# Substitutions in a minibinder against a DUF2750 protein

The target is a DUF2750 domain-containing protein from Pseudomonadota, possibly a single domain of it.

Target sequence: MTTQHPLLQMNAFERLEASVELIKTSGKLFILKDEHGCVMLTTDDEDGIPVWPESSLALLWATEDWSDCEAMEISTKDFLTKWVGGMTQDNLTVMICPVPGEEGEVMEPEEFAQQI

Starting minibinder: SEISRLRITERGRRRLAEALAAAGYPGFDLSAARLPVRVLEEEEDEEEQLVTRTLELLSGDRSARVRVLYRALGDSLVPIAAFADDGAPVRILQ

Computed backbone of the complex, before any changes:
């Protein structure tokens, strides 16, 4: 019997709460990227950057059309200092821990940064 | 010189296709999630945290030159606008 990551059994809000706690503990989060930049997703006509608390969760998406993507670690310090301002300037939201088949909670980068 | 894959949103791909048609490249099918491109040039503006790449966008036997503007975020990029080589910029986010 294969044990899967506990967050995969959670809904989007539960994954947000668990992700915040994991990121606070580890001091880091993950995005997916390729040679042309980080992966973005659109929901309800808003563009956002998906983030994950662990690389294994991000890499669930690295199949088929996304197989050439890699997980990239971002420290919480770098997220606060190097990502939030630019994301806000470009009207990008954060989507927290989407899993295949289910979107994550969406929030403004400044709001997410306050929680981690 | 090598072919890589540009990922932009579905809305951005539709906007880019419209901009290409207006610039004299009608009928480019950009419905695929990954757009095959060859990077021709790259210019950086470190003060503004911007990168501009001139790309050769490939579609079957056809190609078109596009310029893509990226925001530099940490050690990554986010494509935010595109334009045909001599055309007006088209925002590919939002």
């Amino acid at each position: 019997m294969t044990t899967q990551h506990p967050l995969l059994q959670m809904n989007a809000f539960e994954r947000l709460e668990a992700s915040v706690e994991l990121i606070k503990t580890s001091g880091k989060l993950f995005i997916l990227k390729d040679e042309h930049g980080c992966v973005m997703l659109t929901t309800d006509d808003e563009d956002g950057i998906p983030v994950w608390p662990e690389s294994s969760l991000a890499l669930l998406w690295a199949t088929e059309d996304w197989s050439d993507c890699e997980a990239m670690e971002i420290s919480t310090k770098d997220f606060l200092t190097k990502w939030v301002g630019g994301m806000t300037q470009d009207n990008l939201t954060v989507m927290i821990c989407p899993v295949p088949g289910e979107e994550g909670e969406v929030m403004e980068p400044e709001e997410f940064a306050q929680q981690i | 010189s090598e072919i890589s894959r540009l990922r932009i949103t579905e809305r951005g791909r539709r906007r880019l296709a419209e901009a290409l048609a207006a610039a004299g490249y009608p009928g480019f099918d950009l419905s695929a999630a990954r757009l095959p491109v060859r990077v021709l040039e790259e210019e950086e503006d470190e003060e503004e945290q911007l990168v501009t790449r001139t790309l050769e966008l490939l579609s079957g036997d056809r190609s078109a030159r596009v310029r893509v503007l990226y925001r530099a975020l940490g050690d990554s990029l986010v494509p935010i606008a595109a334009f045909a080589d001599d055309g007006a910029p088209v925002r590919i986010l939002q």

All structures and binding effects here were predicted from modelled interfaces, not measured.

## 1. R7->A + L77->I

Predicted affinity was higher than for the starting design. On the binder's first strand, R7 had formed salt bridges with target D34 and D68 and a hydrogen bond to the D65 backbone. Alanine gave these up and rested against target W66, as binder R34 now did too. Since R34 also served this acidic loop, R7 may have been dispensable. On the fifth strand, I77 kept the backbone hydrogen bond to target C38 and added packing against H36. Either substitution could explain the gain, and the variant became the current lead.

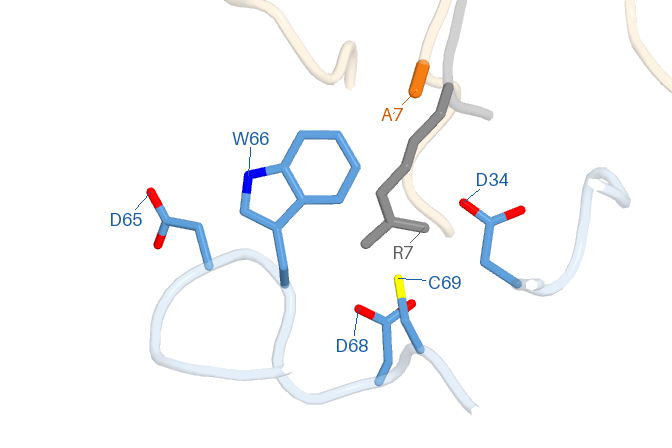
R7->A beside target D34, W66 and D68, with the old side chain gray, the new one orange and target residues blue. Each close-up shows one of several predicted models, with close polar atoms joined by dashes; some don't hold up in repeat predictions, and the text doesn't count them.

## 2. T9->P + Y70->F + V78->L

This variant also had higher predicted affinity. Binder T9, in a loop, had only grazed the target, whereas proline lay against target M40 and D47. The longer L78 reached target L92 as well as M40. Both changes plausibly covered this hydrophobic patch better. F70 still leaned on target H36 but lacked tyrosine's hydrogen bond to it. All three substitutions were carried forward.

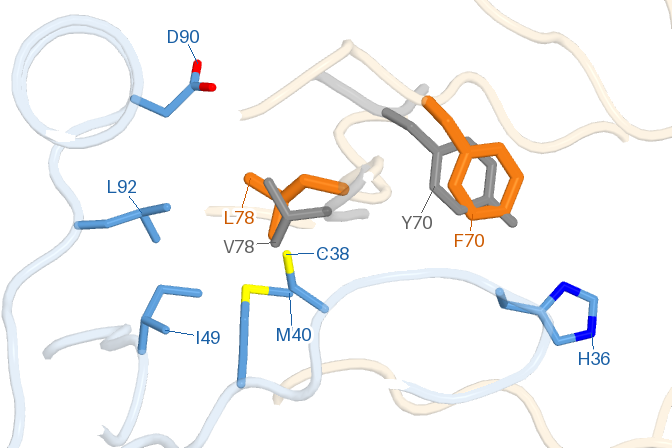
V78->L and Y70->F with target H36, M40 and L92.

## 3. L6->F + L73->S + I77->M + L93->V

Predicted affinity was much lower, and the model could not place the binder reliably. In the current lead, L6 and I77 had touched target H36, L73 had covered target W83, G86 and M87, and L93 had met target M40, D90 and L92. Shrinking L73 and L93 may have removed important hydrophobic contact, but no new contacts could be read to confirm it.

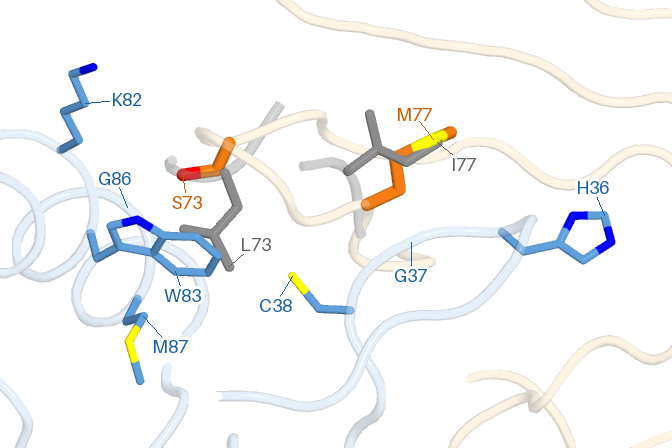
L73->S and I77->M, laid onto the earlier pose near target H36, W83 and M87.

## 4. E10->R + R34->L + Q94->E

The result was a far lower predicted affinity. Binder R34, on the second strand, had paired with target D34 and D68 and hydrogen-bonded to the D65 backbone. Leucine merely lay against D65 and W66, leaving those carboxylates without their partner. At the binder's C-terminus, E94 lost the backbone hydrogen bond to target D47 and brought extra negative charge to an acidic surface. The helix residue R10 gained a salt bridge with target D45, evidently too little to compensate.

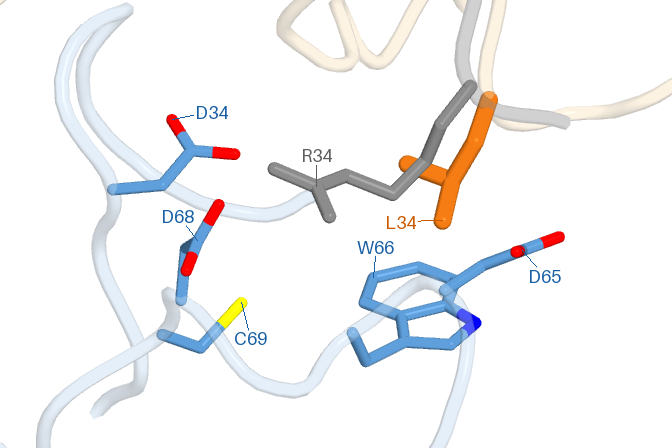
R34->L beside target D34, D65, W66 and D68.

## 5. S4->D + D75->N + S76->A + Q94->E

Predicted affinity came out lower. In a binder loop, N75 lost the salt bridge with target K82, though it also escaped the like charge of target D78. A76 traded a hydrogen bond to the target's C38 backbone for packing against M72 and W83. D4 still bonded to target H36, while E94 moved its backbone hydrogen bond from target D47 to N91. The added acids may have suited this negative target poorly, but no single cause was isolated.

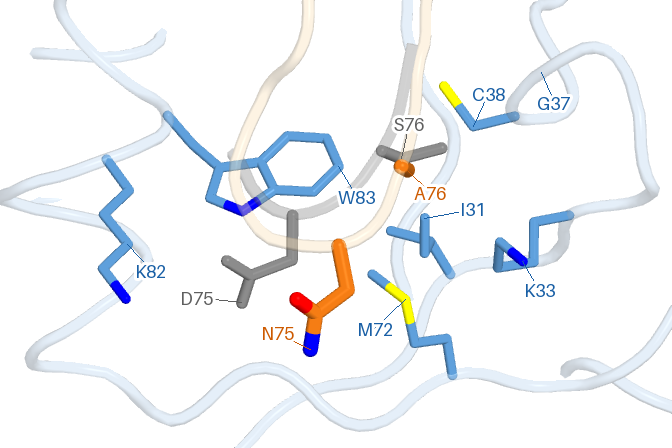
S76->A and D75->N with target C38, M72, K82 and W83.

## 6. R34->Q + V37->I + L93->F

Much lower affinity was predicted, with no trustworthy binding geometry. Glutamine could not reproduce binder R34's salt bridges, and phenylalanine may have been too bulky for L93's place beside target M40 and L92. Binder V37 had only brushed target H36, so its replacement seemed the least likely cause.

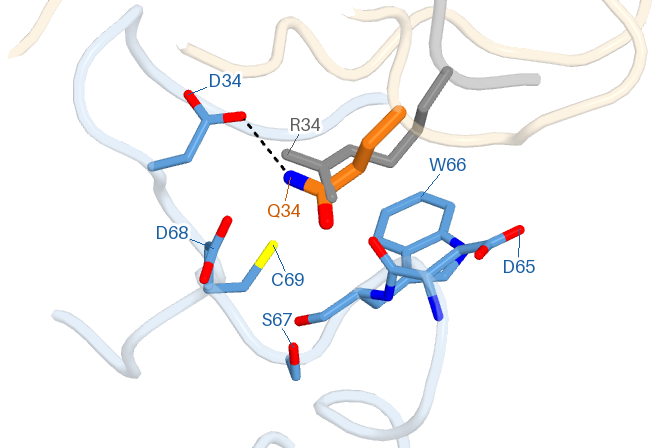
R34->Q near target D34, W66 and D68.

## 7. R53->K + I77->M

Predicted affinity was essentially unchanged, and the current lead stayed. On the binder's third strand, K53 kept arginine's hydrogen bond to target H36 but lost the one to the E35 backbone. M77 preserved both the packing on target H36 and the backbone bond to C38, which needs no particular side chain. Methionine's acceptance here suggested that the other substitutions had driven the loss in variant 3.

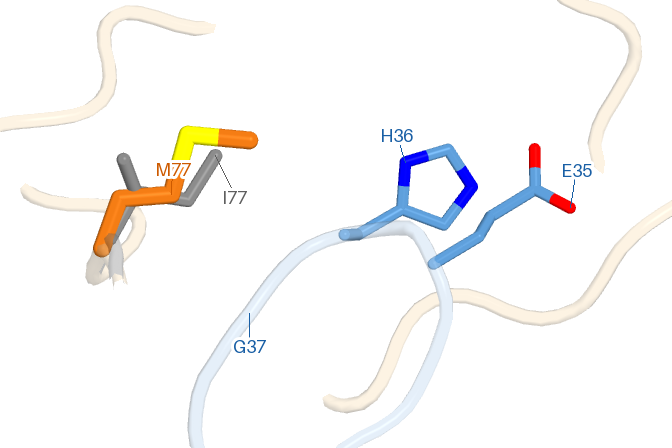
I77->M beside target E35, H36 and G37.

## 8. S4->E + R34->N + L93->G

This combination had far lower predicted affinity. Binder N34 hydrogen-bonded to target W66 but formed no salt bridges with D34 or D68. G93 had no side chain to cover target M40 and L92, and E4 put a negative charge next to target E35. Each was a plausible penalty. Every variant lacking R34 had now fared badly, although always with other substitutions present.

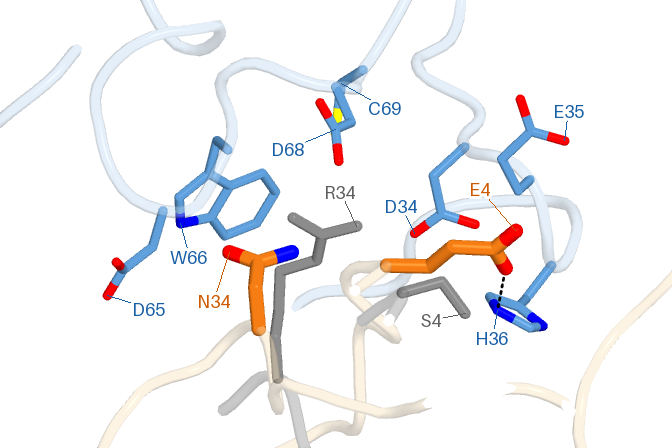
R34->N and S4->E with target D34, E35, H36 and D68.

## 9. F70->Y + S76->G + L93->I + Q94->N

Predicted affinity was higher, making this the current lead. Binder Q94 had made a backbone hydrogen bond to target D47 and touched N91. The shorter asparagine kept that bond, packed against D47 and added hydrogen bonds to the backbones of D47, D90 and N91, so its amide appeared well placed. I93 retained leucine's partners, and restoring Y70 recovered the hydrogen bond to target H36. G76 gave up serine's bond to the target's C38 backbone. The N94 network was an attractive explanation, but the four substitutions were tested and kept together.

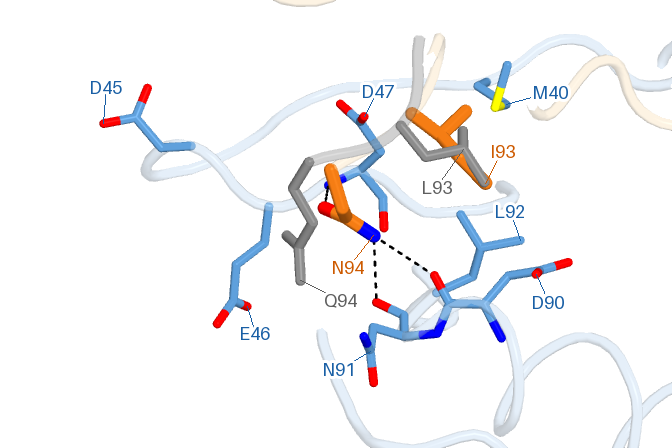
Q94->N and L93->I among target M40, D47, D90, N91 and L92.

## 10. R53->K + A82->L + N94->Q

Here the predicted affinity was much lower. Binder Q94 kept its own backbone bond to target D47 but lost asparagine's additional hydrogen bonds. K53 held the target's E35 backbone and let go of H36. Binder position 82 had no stable target contact as either residue. Since R53->K had been tolerated in variant 7, suspicion fell more on N94->Q, or on an indirect effect of the larger L82.

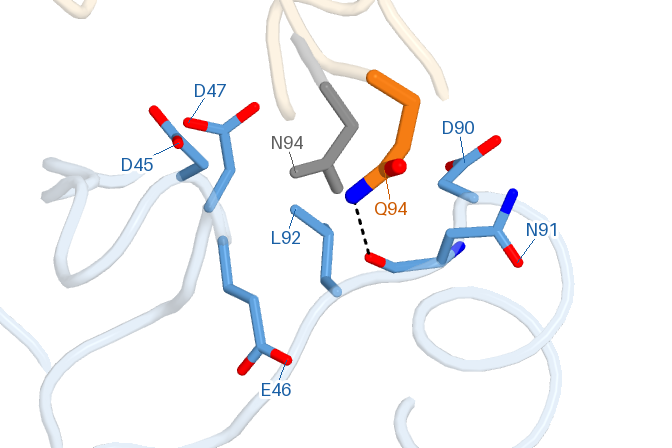
N94->Q beside target D47, D90 and N91.

## 11. R53->L + I93->N

A large loss left predicted affinity well below the current lead's. Binder L53 could not hydrogen-bond to target E35 or H36 and scarcely reached the histidine. N93 still touched target M40 and L92, but with a polar amide probably ill suited to those nonpolar side chains. It also lost contact with target D90, as did the neighbouring N94 its hydrogen bond to that residue's backbone.

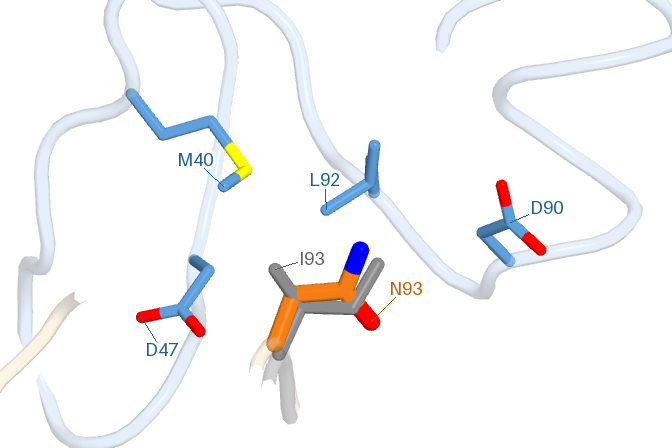
I93->N with target M40, D90 and L92.

## 12. R5->L + L35->I + A72->K

Predicted affinity stayed about level, and the substitutions were not kept. Binder L5 lost arginine's hydrogen bond to the target's D65 backbone, while positions 35 and 72 made no lasting target contact before or after. Elsewhere, binder G74 gained a backbone bond to target K82, and N94 lost part of its hold on target D47. These changes may have offset one another, and R5 did not look essential.

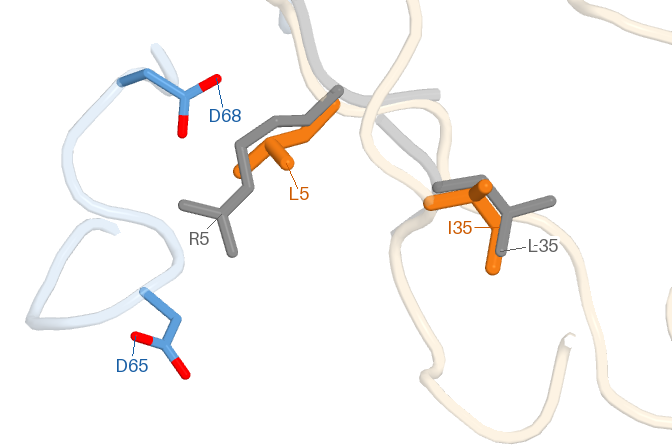
R5->L and L35->I, shown with target D65 and D68.

## 13. R5->Y + L57->V + R91->E + N94->Q

The variant's predicted affinity was lower. Binder Y5 lost the bond to target D65, a loss tolerated in variant 12. Q94 again shed asparagine's extra hydrogen bonds, the clearest direct cost. Binder positions 57 and 91 remained without stable target contacts, although reversing the charge at 91 could have weakened attraction to the acidic target from a distance.

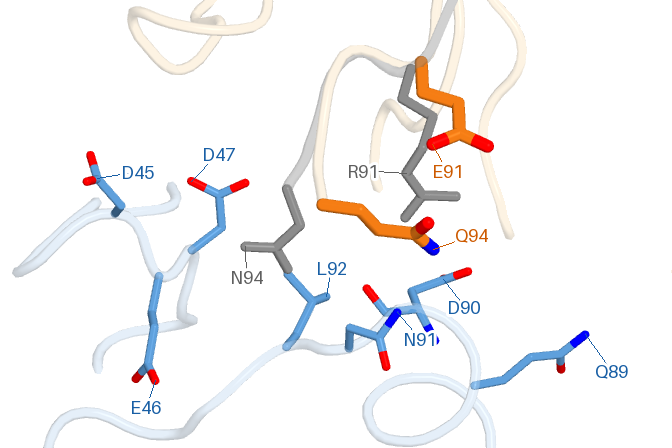
N94->Q and R91->E near target D47, D90 and N91.

## 14. R5->K + P9->L + I93->R

Lower affinity was predicted, and the binder shifted on the target. Binder L9 left proline's site at target M40 and D47 for V39, L41, P50 and W61. R93 lost the M40 and L92 patch, and K5 had no persistent partner. Binder I8 and E10 formed new backbone bonds to target T42 and M40, but S4 and L6 left H36. The rearrangement apparently cost more than it recovered.

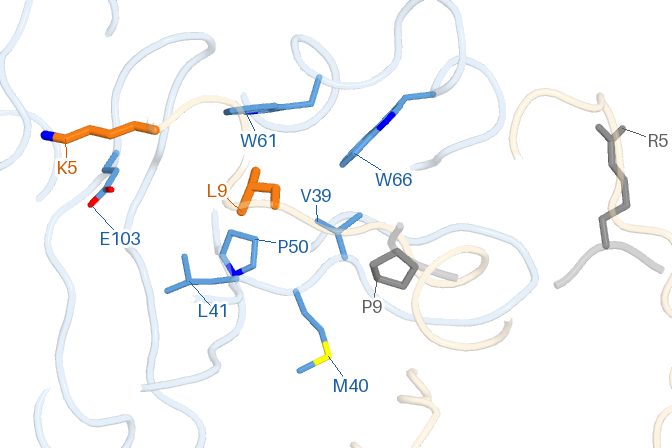
P9->L and R5->K with target V39, L41, P50 and W61, the old binder laid onto the new pose.

## 15. S4->E + P9->T + N94->Q

Predicted affinity was lower than the current lead's. Binder E4 kept the bond to target H36 but again sat near the like charge of E35. T9 lost proline's packing against target M40 and D47, and Q94 retained only its backbone bond to target D47. All three variants reversing N94 had fallen behind, supporting a preference for asparagine without isolating it.

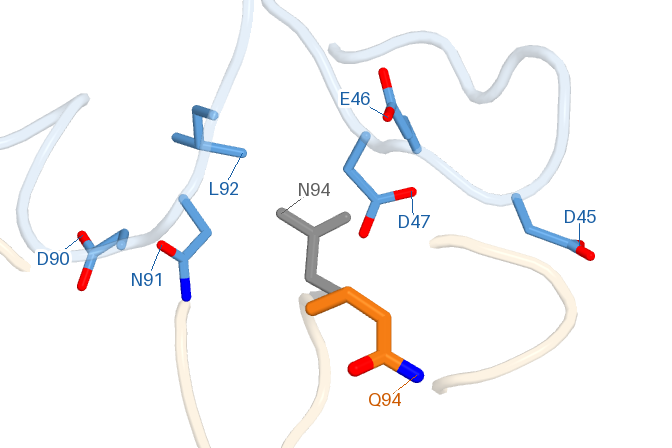
N94->Q with target D45, D47, D90 and N91.

## 16. P9->Y + R71->F + R91->F + I93->L

Predicted affinity was far lower, and no dependable complex emerged. Binder R71 had lain along target G86, Q89 and D90, forming a salt bridge with D90 that phenylalanine could not make. Tyrosine may have crowded P9's site, and R91->F removed more positive charge. Leucine at 93 had served in earlier leads, making it a less likely cause.

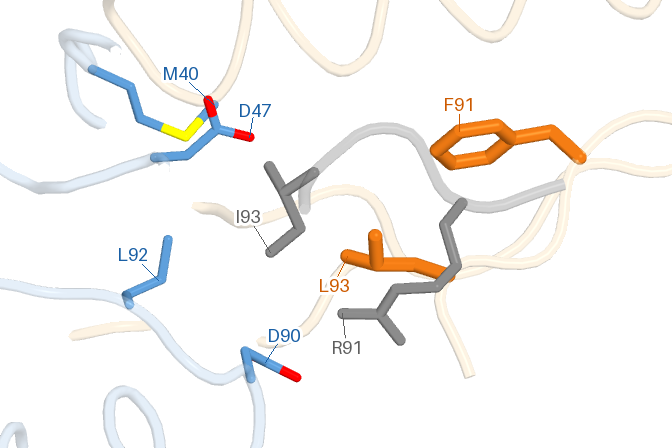
I93->L and R91->F, laid onto the earlier pose near target M40, D90 and L92.

## The final design and the target's preferences

Variant 9 was the best overall, with a confidently modelled interface and much higher predicted affinity than the start. It carried R7->A + T9->P + S76->G + L77->I + V78->L + L93->I + Q94->N.

Final sequence: SEISRLAIPERGRRRLAEALAAAGYPGFDLSAARLPVRVLEEEEDEEEQLVTRTLELLSGDRSARVRVLYRALGDGILPIAAFADDGAPVRIIN

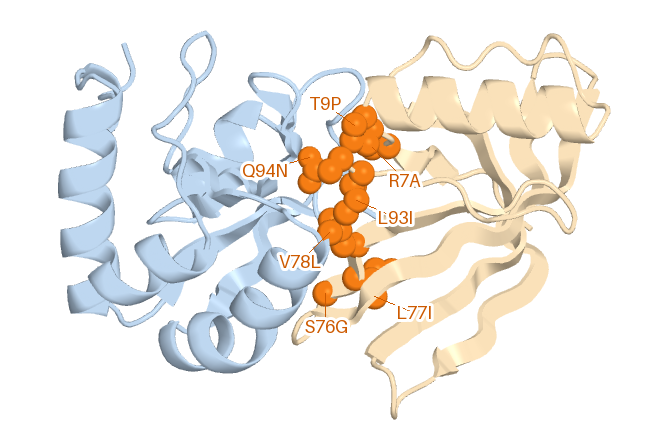
The final complex, with the target pale blue, the binder pale orange and side chains that differ from the start as orange spheres.

Because substitutions always came in groups, preferences at single positions are inferences. The predictions favor arginine at binder 34, facing target D34 and D68, and at 71, facing target D90. Alanine sufficed at 7, beside target W66. Target H36 is best surrounded by hydrogen-bonding groups from binder S4, R53 and Y70 and by nonpolar L6 and I77, with the backbone of 77 bonded to target C38.

The models also favor covering target M40 and L92 with binder L78 and isoleucine or leucine at 93, helped at M40 by P9 and P79. Binder L73 supplies nonpolar contact at target W83, and N94 offers a short amide to the backbones of target D47, D90 and N91.

The predictions argue against neutral residues at binder 34, acids at 4 or 94, and polar, tiny or aromatic residues at 93. Replacing P9 or lengthening N94 to glutamine likewise accompanied lower predicted affinity.